User: What is the target, and where does the nanobody sit on it?

Expert: It is a putative DnaT-like domain-containing protein from Pseudomonadota. The site covers a helix, nearby loops and part of some strands. All structures and binding effects discussed here are computed, not measured.

User: Here is the target: MSLDVETGTGSATAESYASVADADTRLSALGLTNWATLSTAEKEEALRRATVHMIRAYRNRWRGTRINSTQALDWPRYEVCVDGYPVDSDIVPADIRNACIDLALKAAAGDLAPDIERAVIREKVGPIETEYSAHAHQATQYRAIDMMLAPYLKGSSAMMRLVRA

And the starting nanobody: QVQLQESGGGLVQAGGSLRLSCAVSGSILKIFFTDWYRQAPGKQRELVASLYLNWPSEYADSVKGRFTITRDNAKNTVYLQMNSLKPEDTAVYYCHANIDTDSSGGESYDYWGQGTQVTVSS

Here is the predicted structure of the unmutated complex.
Amino acid sequence: MSLDVETGTGSATAESYASVADADTRLSALGLTNWATLSTAEKEEALRRATVHMIRAYRNRWRGTRINSTQALDWPRYEVCVDGYPVDSDIVPADIRNACIDLALKAAAGDLAPDIERAVIREKVGPIETEYSAHAHQATQYRAIDMMLAPYLKGSSAMMRLVRA
Amino acid sequence: QVQLQESGGGLVQAGGSLRLSCAVSGSILKIFFTDWYRQAPGKQRELVASLYLNWPSEYADSVKGRFTITRDNAKNTVYLQMNSLKPEDTAVYYCHANIDTDSSGGESYDYWGQGTQVTVSS
């Protein structure tokens, strides 16, 4: 019935990175008023779909490791550093919560397309080697979210990612 | 080793039904995604139906109301019931699962079946 939100405990039953209240606050502050017209049940469904979308898109691409083997979602995680600072292993980072919220709005509008596949493709450019998944169609449709999440993904620190059009 | 094996494909008349099965075998700690994809000639592989854990299933718009994904946890088998089939449903159907086989790192990996052909004649 009610949405089970991951709060940093590594829950085996959590269904969302963000609460309905968090989504209401962020989307209202951004002036995205269509969210407010949804029922609580519709908001919860949108957040579940956004969370599954993120797991499908980013599983095995996050830095660090899940804090336990029974954890339903990809966050919280051990051994993640962003901009040289450790990310606590008992939180869901704000960027992950906010990405989930932004995707939930897309899901509610019917705009959230499922991933086609998650194959990893290695691309080499001269003597510099860059490893990146080119089959994740999510990256081309959701640039702002990808930029928000990039610091948390493998291979994003000092290396420049080459994009092929 | 984990293996996924599809069955139940074949030739069927438009308006007919098929049930695809995907048996998951091997050392399995936890299955996260259980999905069906399809790929028609000359097209990209597309997600058709998905289950994540015990959450409500999700479907591509083109199959909503006609296809149903289910899972039998006792048999580690995933099914795709396909009703009211159309020629545009003709494709190779692939079972996909994201599976944790090892408790040590909290990592799970993608596994794919070999595919089963579904052909819908008009």

What holds them together?

Expert: With each chain numbered sequentially, rather than by an antibody scheme, the binder's CDR1 and CDR2 meet the target helix around Val52, Ile55 and Arg56, while CDR3 reaches the target's Arg59, Asn60 and Arg66. Each binder mutant is compared with the incumbent, the best design so far.

User: What does Glu58Phe in CDR2 do?

Expert: It is predicted to destabilize the complex. Glu58 only grazes the target's Arg49, and phenylalanine finds no lasting partner. Losing a negative charge near arginine may matter, but small gains and losses elsewhere leave the cause unclear.

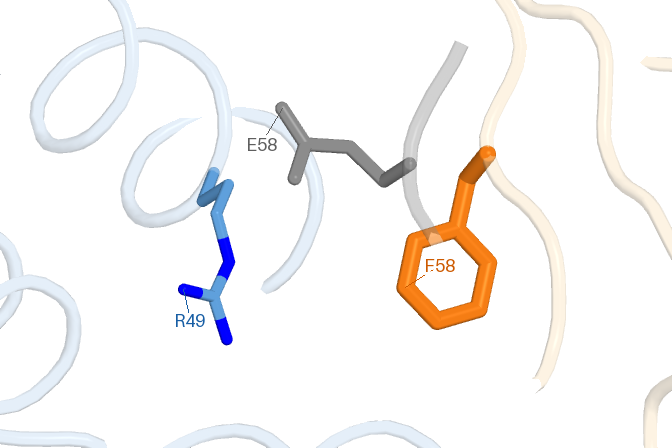
Glu58Phe beside the target's Arg49, with the old side chain gray, the new one orange and target residues blue. These views use one predicted model apiece and draw its polar contacts as dashes; the text counts only contacts that most of the models share.

User: And Tyr52Asp, also in CDR2?

Expert: Computed binding goes down sharply, and no reliable binding geometry emerges. Tyr52 rests against the target's Ile55 and hydrogen-bonds to its Arg59 and Ala72 backbone. Aspartate probably lacks both the reach and the nonpolar surface for this.

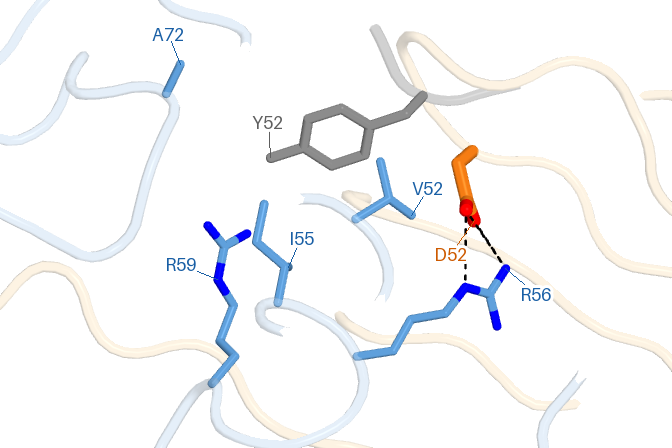
Tyr52Asp with the target's Ile55, Arg59 and Ala72.

User: What about Ser108Thr in CDR3?

Expert: This is predicted to stabilize the complex. Threonine keeps serine's backbone hydrogen bond to the target's Asn60, adds a side-chain bond to it, and leans against the target's Arg59. The extra methyl plausibly supplies packing while helping orient the hydroxyl. This mutant becomes the incumbent.

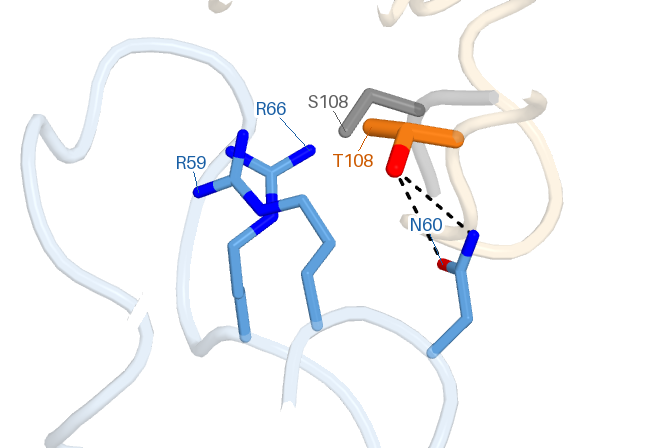
Ser108Thr with the target's Arg59 and Asn60.

User: How does Phe33Tyr in CDR1 fare?

Expert: Computed binding goes down. Phe33 lies against the target's Val52, Ile55 and Arg56, and tyrosine loses the Val52 contact. Its hydroxyl gains no hydrogen bond, so it seems to offer this largely nonpolar patch nothing useful.

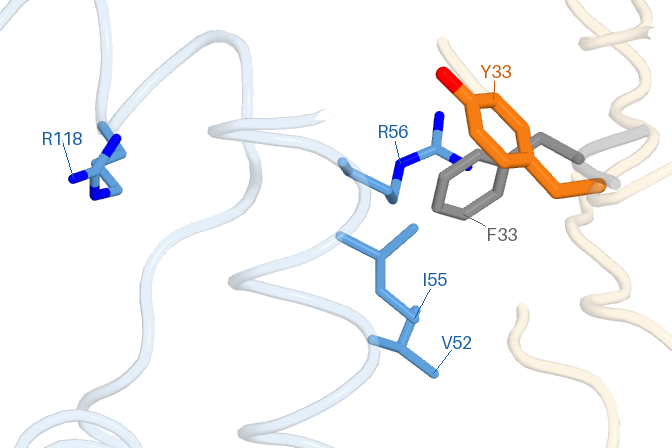
Phe33Tyr with the target's Val52, Ile55 and Arg56.

User: What happens with Tyr52Gln?

Expert: The complex is predicted to be strongly destabilized, with no dependable placement of the binder. Glutamine can hydrogen-bond but has no ring to lay against the target's Ile55. Since it is neutral, aspartate's charge is unlikely to be the whole explanation at this position.

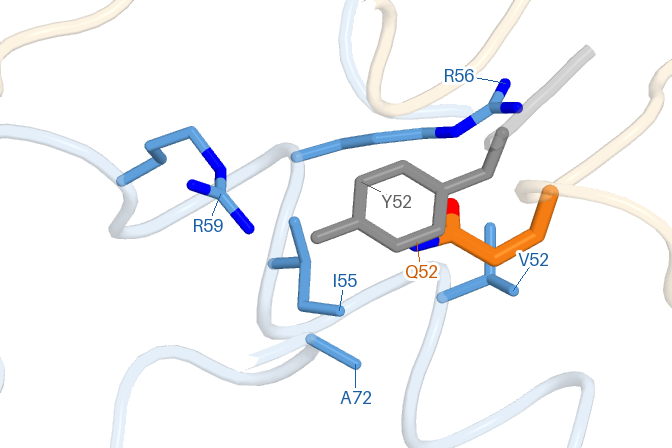
Tyr52Gln with the target's Ile55, Arg59 and Ala72.

User: And Asp100Gln/Gly106Asp/Glu107Tyr, all in CDR3?

Expert: Computed binding goes up, and this mutant takes over as incumbent. Gly106 only brushed the target's Arg66, whereas Asp106 forms salt bridges with the target's Arg66 and Arg77, hydrogen-bonds with Arg66 through the backbone and touches Thr65. Gln100 replaces a salt bridge to Arg66 with a hydrogen bond. Position 107 trades a salt bridge to the target's Lys154 for packing against its Asn60. The binder repositions, and its Phe32 leaves Arg66. An acid between arginines makes chemical sense, but no single mutation can be credited.

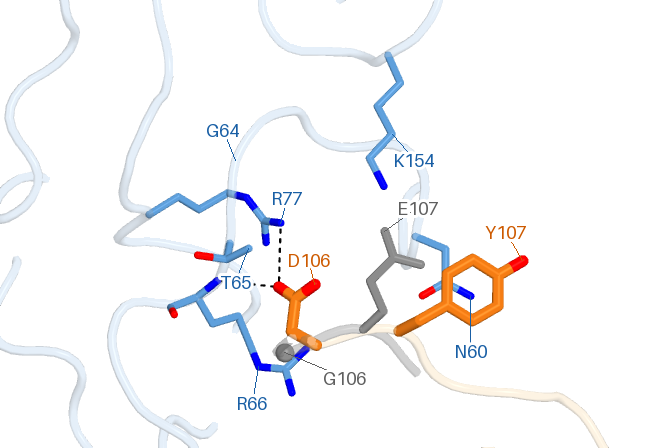
Gly106Asp and Glu107Tyr with the target's Asn60, Thr65, Arg66, Arg77 and Lys154.

User: What of Asp35His/Leu53Asp/Asp106Asn, spanning the CDRs?

Expert: A large destabilization is predicted, and the docking becomes uncertain. The mutations remove the acids that pair with the target's Arg56, Arg66 and Arg77, and put a charge where Leu53 touched the target's Ala72. Any of these could contribute.

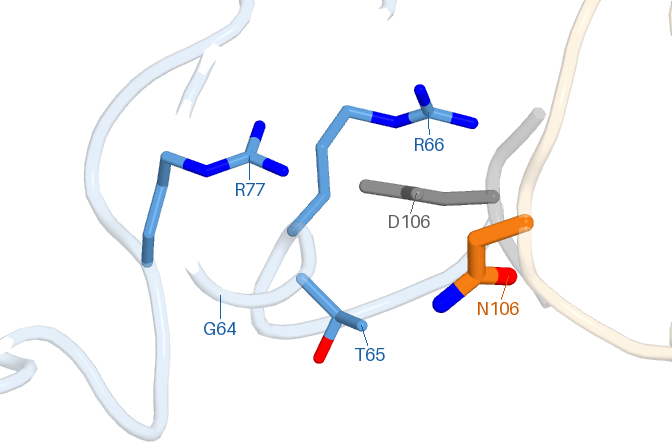
Asp106Asn, overlaid on the incumbent's pose, with the target's Thr65, Arg66 and Arg77.

User: How about Lys30Asn/Asn98Asp/Thr108Ser, in CDR1 and CDR3?

Expert: Computed binding goes down steeply. Position 30 moves its hydrogen bond from the target's Thr70 backbone to that of Ser69, and position 98 turns a hydrogen bond with the target's Arg59 into a salt bridge. Ser108 gives up threonine's extra contacts, and the binder's Asp106 loses a backbone bond to the target's Arg66. Undoing Ser108Thr probably accounts for part of the drop, which the new salt bridge does not offset.

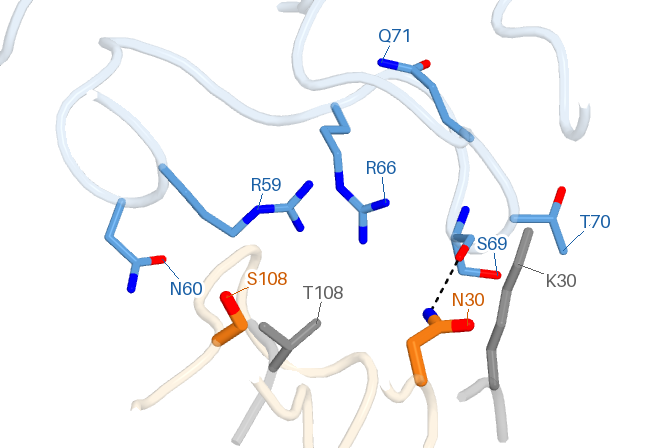
Thr108Ser and Lys30Asn with the target's Arg59, Asn60, Ser69 and Thr70.

User: What does Tyr52Asp do in the present incumbent?

Expert: It is again predicted to destabilize the complex greatly. This time the binder settles differently, with Asp52 touching the target's Val52 and forming a salt bridge to its Arg56. Tyrosine's contacts vanish, and the binder's Phe33 leaves the target's Val52 and Ile55. Despite some new packing elsewhere, a charge pair appears a poor substitute for the ring.

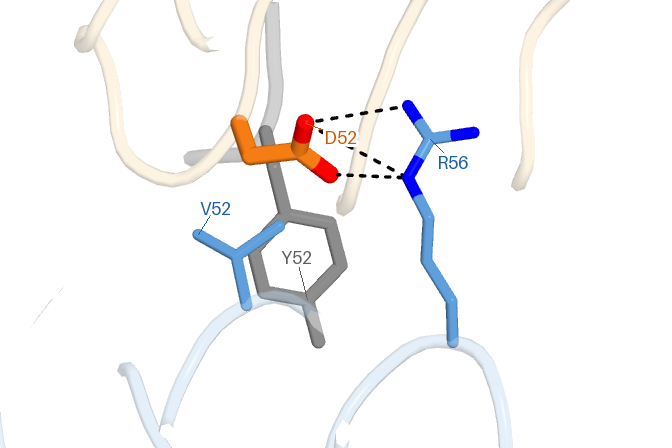
Tyr52Asp with the target's Val52 and Arg56, the old binder overlaid on the new pose.

User: And Phe32Leu/Asp106Glu/Tyr107Ile, in CDR1 and CDR3?

Expert: Computed binding goes down a long way. Leu32 loses phenylalanine's contact with the target's Arg59, while Ile107 still touches the target's Asn60. Glu106 keeps the salt bridges but loses packing and a backbone bond with the target's Arg66. As the binder shifts, its Lys30, Leu53 and Gln100 also lose contacts. Preserving charge is apparently not enough, though the mutations' shares cannot be separated.

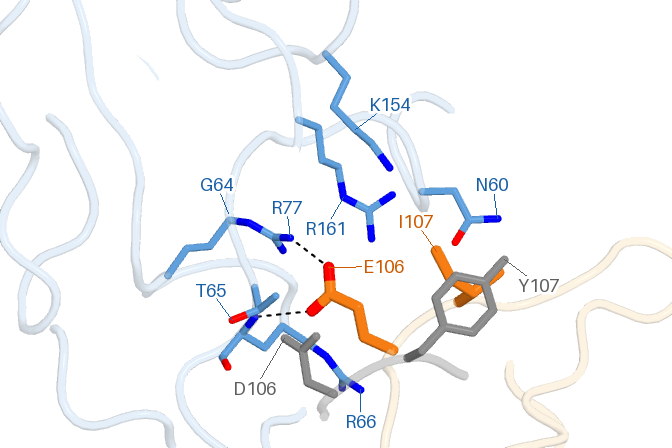
Asp106Glu and Tyr107Ile with the target's Asn60, Thr65, Arg66 and Arg77.

User: What about Trp55Val/Asn98Trp/Gln100Glu, in CDR2 and CDR3?

Expert: They are predicted to destabilize the complex. Trp55 covers the target's Glu15, Thr51, Val52 and Leu73, while valine makes no persistent contact. Trp98 swaps a hydrogen bond for packing against the target's Arg56 and Arg59, and Glu100 gains salt bridges to its Arg59 and Arg66. However, the binder moves, loosening Asp106's hold on Arg66 and bringing its own Lys30 near that like charge. The losses seem to outweigh the gains.

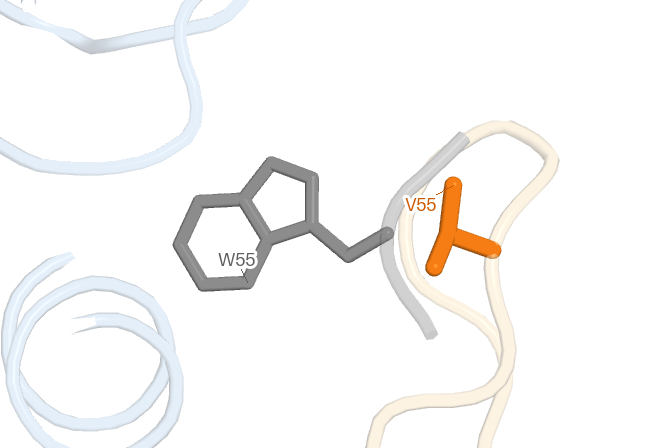
Trp55Val, with the old binder overlaid on the new pose and no target residue near enough to draw.

User: How does Phe33Tyr behave in this background?

Expert: Computed binding is essentially unchanged, and the incumbent stays. Tyr33 keeps only the contact with the target's Arg56, while the binder's Phe32 regains the target's Arg66, perhaps compensating. The hydroxyl brings no predicted benefit in either background.

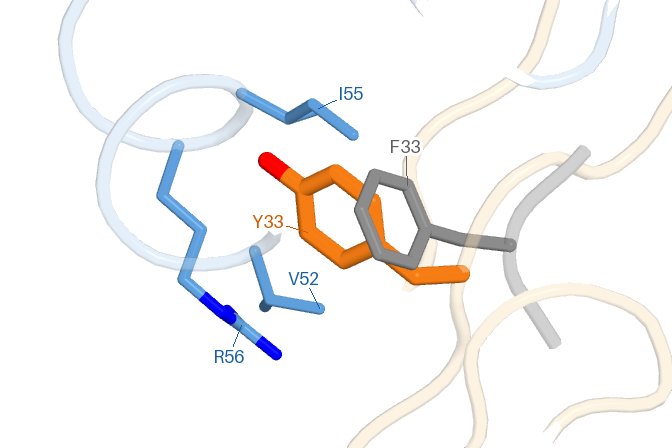
Phe33Tyr with the target's Val52, Ile55 and Arg56.

User: And Tyr52Lys?

Expert: Strong destabilization is predicted, without a trustworthy docked structure. Lysine removes the ring and brings positive charge near the target's Arg59. Acidic, neutral and basic replacements all fare badly, suggesting that what counts is tyrosine's combination of a flat ring and a far-reaching hydroxyl.

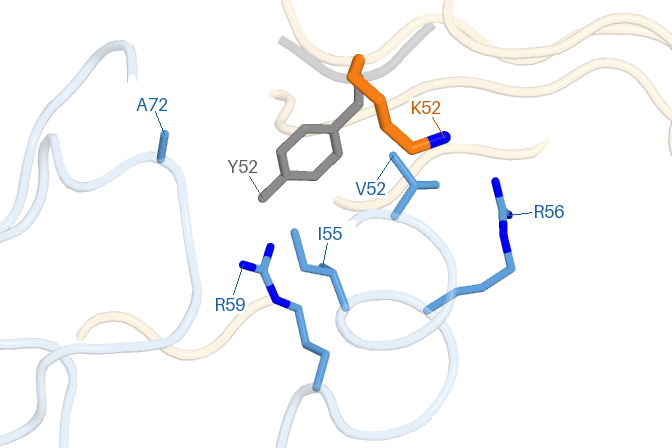
Tyr52Lys with the target's Ile55, Arg59 and Ala72.

User: What does Pro56Phe in CDR2 do?

Expert: Computed binding goes up, making this the incumbent. Proline hardly reaches the target's Glu15, whereas phenylalanine lies across the target's Arg48, Arg49 and Val52. Arginine stems and flat guanidinium groups suit aromatic rings, which probably explains the gain. The binder's Trp55 gives up the target's Thr51 and Leu73, while its Tyr109 picks up the target's Lys124.

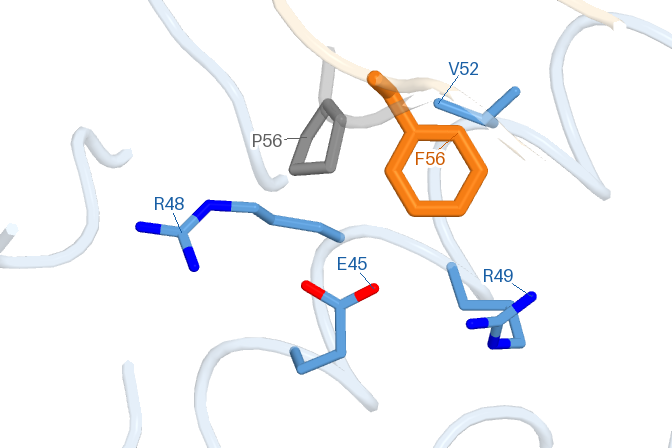
Pro56Phe with the target's Arg48, Arg49 and Val52, the old binder overlaid on the new pose.

User: And Phe56Tyr?

Expert: Predicted stability stays about level, so Phe56 remains. Tyrosine covers the same target residues, although the binder shifts and its Tyr109 leaves the target's Lys124. The ring appears to do the work, with the hydroxyl merely tolerated.

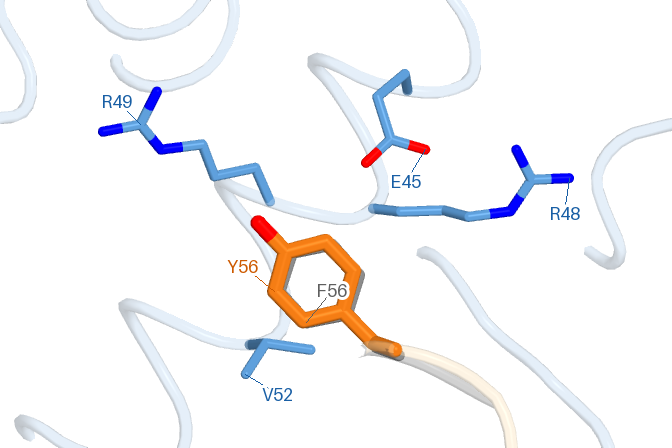
Phe56Tyr with the target's Arg48, Arg49 and Val52.

User: What about Tyr111Thr in CDR3?

Expert: It is predicted to destabilize the complex substantially. Tyr111 rests against the target's Glu129, which threonine does not engage. The binder repositions: its Lys30 loses the bond to the target's Thr70, and its Asp106 loses some hold on the target's Arg66, though Gly105 gains a bond there. The large ring may brace the wider arrangement.

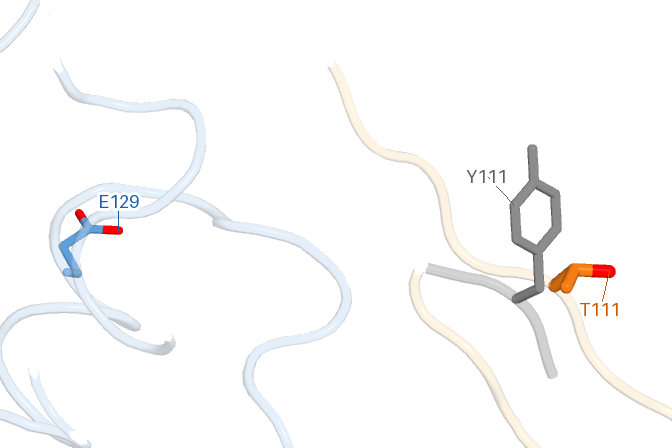
Tyr111Thr with the target's Glu129.

User: And Phe33Ile/Phe56Tyr/Tyr111Asn?

Expert: Computed binding goes down. Ile33 touches the target's Arg56 but loses Val52 and Ile55, Asn111 leaves the target's Glu129, and the binder shifts. Tyr56 keeps its contacts and is neutral alone, so the rings lost at 33 and 111 are the likelier causes.

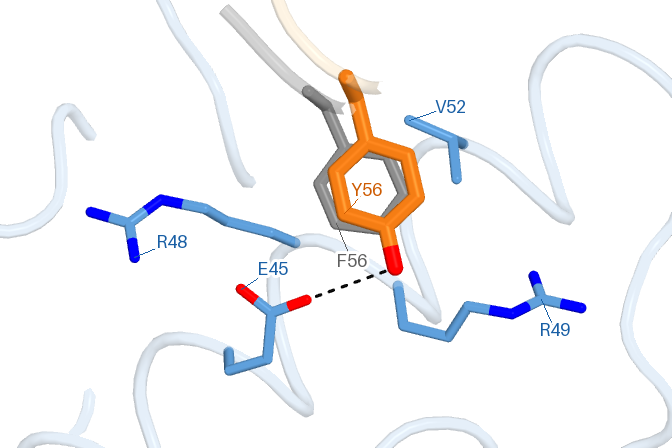
Phe56Tyr with the target's Arg48, Arg49 and Val52.

User: Which design is best overall?

Expert: The one carrying Pro56Phe/Asp100Gln/Gly106Asp/Glu107Tyr/Ser108Thr. Its computed binding is far above the start's, and its interface is modelled with confidence.

Its sequence is: QVQLQESGGGLVQAGGSLRLSCAVSGSILKIFFTDWYRQAPGKQRELVASLYLNWFSEYADSVKGRFTITRDNAKNTVYLQMNSLKPEDTAVYYCHANIQTDSSGDYTYDYWGQGTQVTVSS

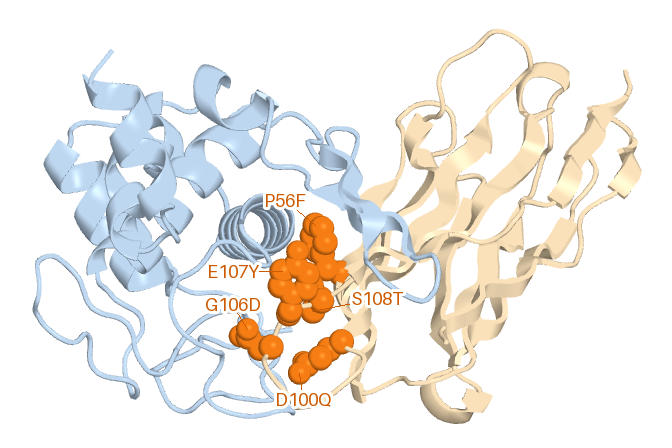
The final complex, with the target pale blue, the binder pale orange and side chains that differ from the start as orange spheres.

User: So what does this target want from a binder?

Expert: The predictions favor aromatic rings along its helix. The binder's Tyr52 has the strongest support, combining packing with hydrogen bonds. Beside it, they favor phenylalanine at 33, phenylalanine or tyrosine at 56 and, less certainly, tryptophan at 55. In CDR3 they favor Thr108 against the target's Arg59 and Asn60, and Tyr111 against its Glu129.

The target's arginines suit well-placed acids: the binder's Asp35 at Arg56, Glu58 at Arg49, and Asp106 between Arg66 and Arg77, although Asp35 and Asp106 are only tested alongside other mutations. The predictions argue against shrinking the interface rings, or adding salt bridges at the expense of close packing and backbone hydrogen bonds.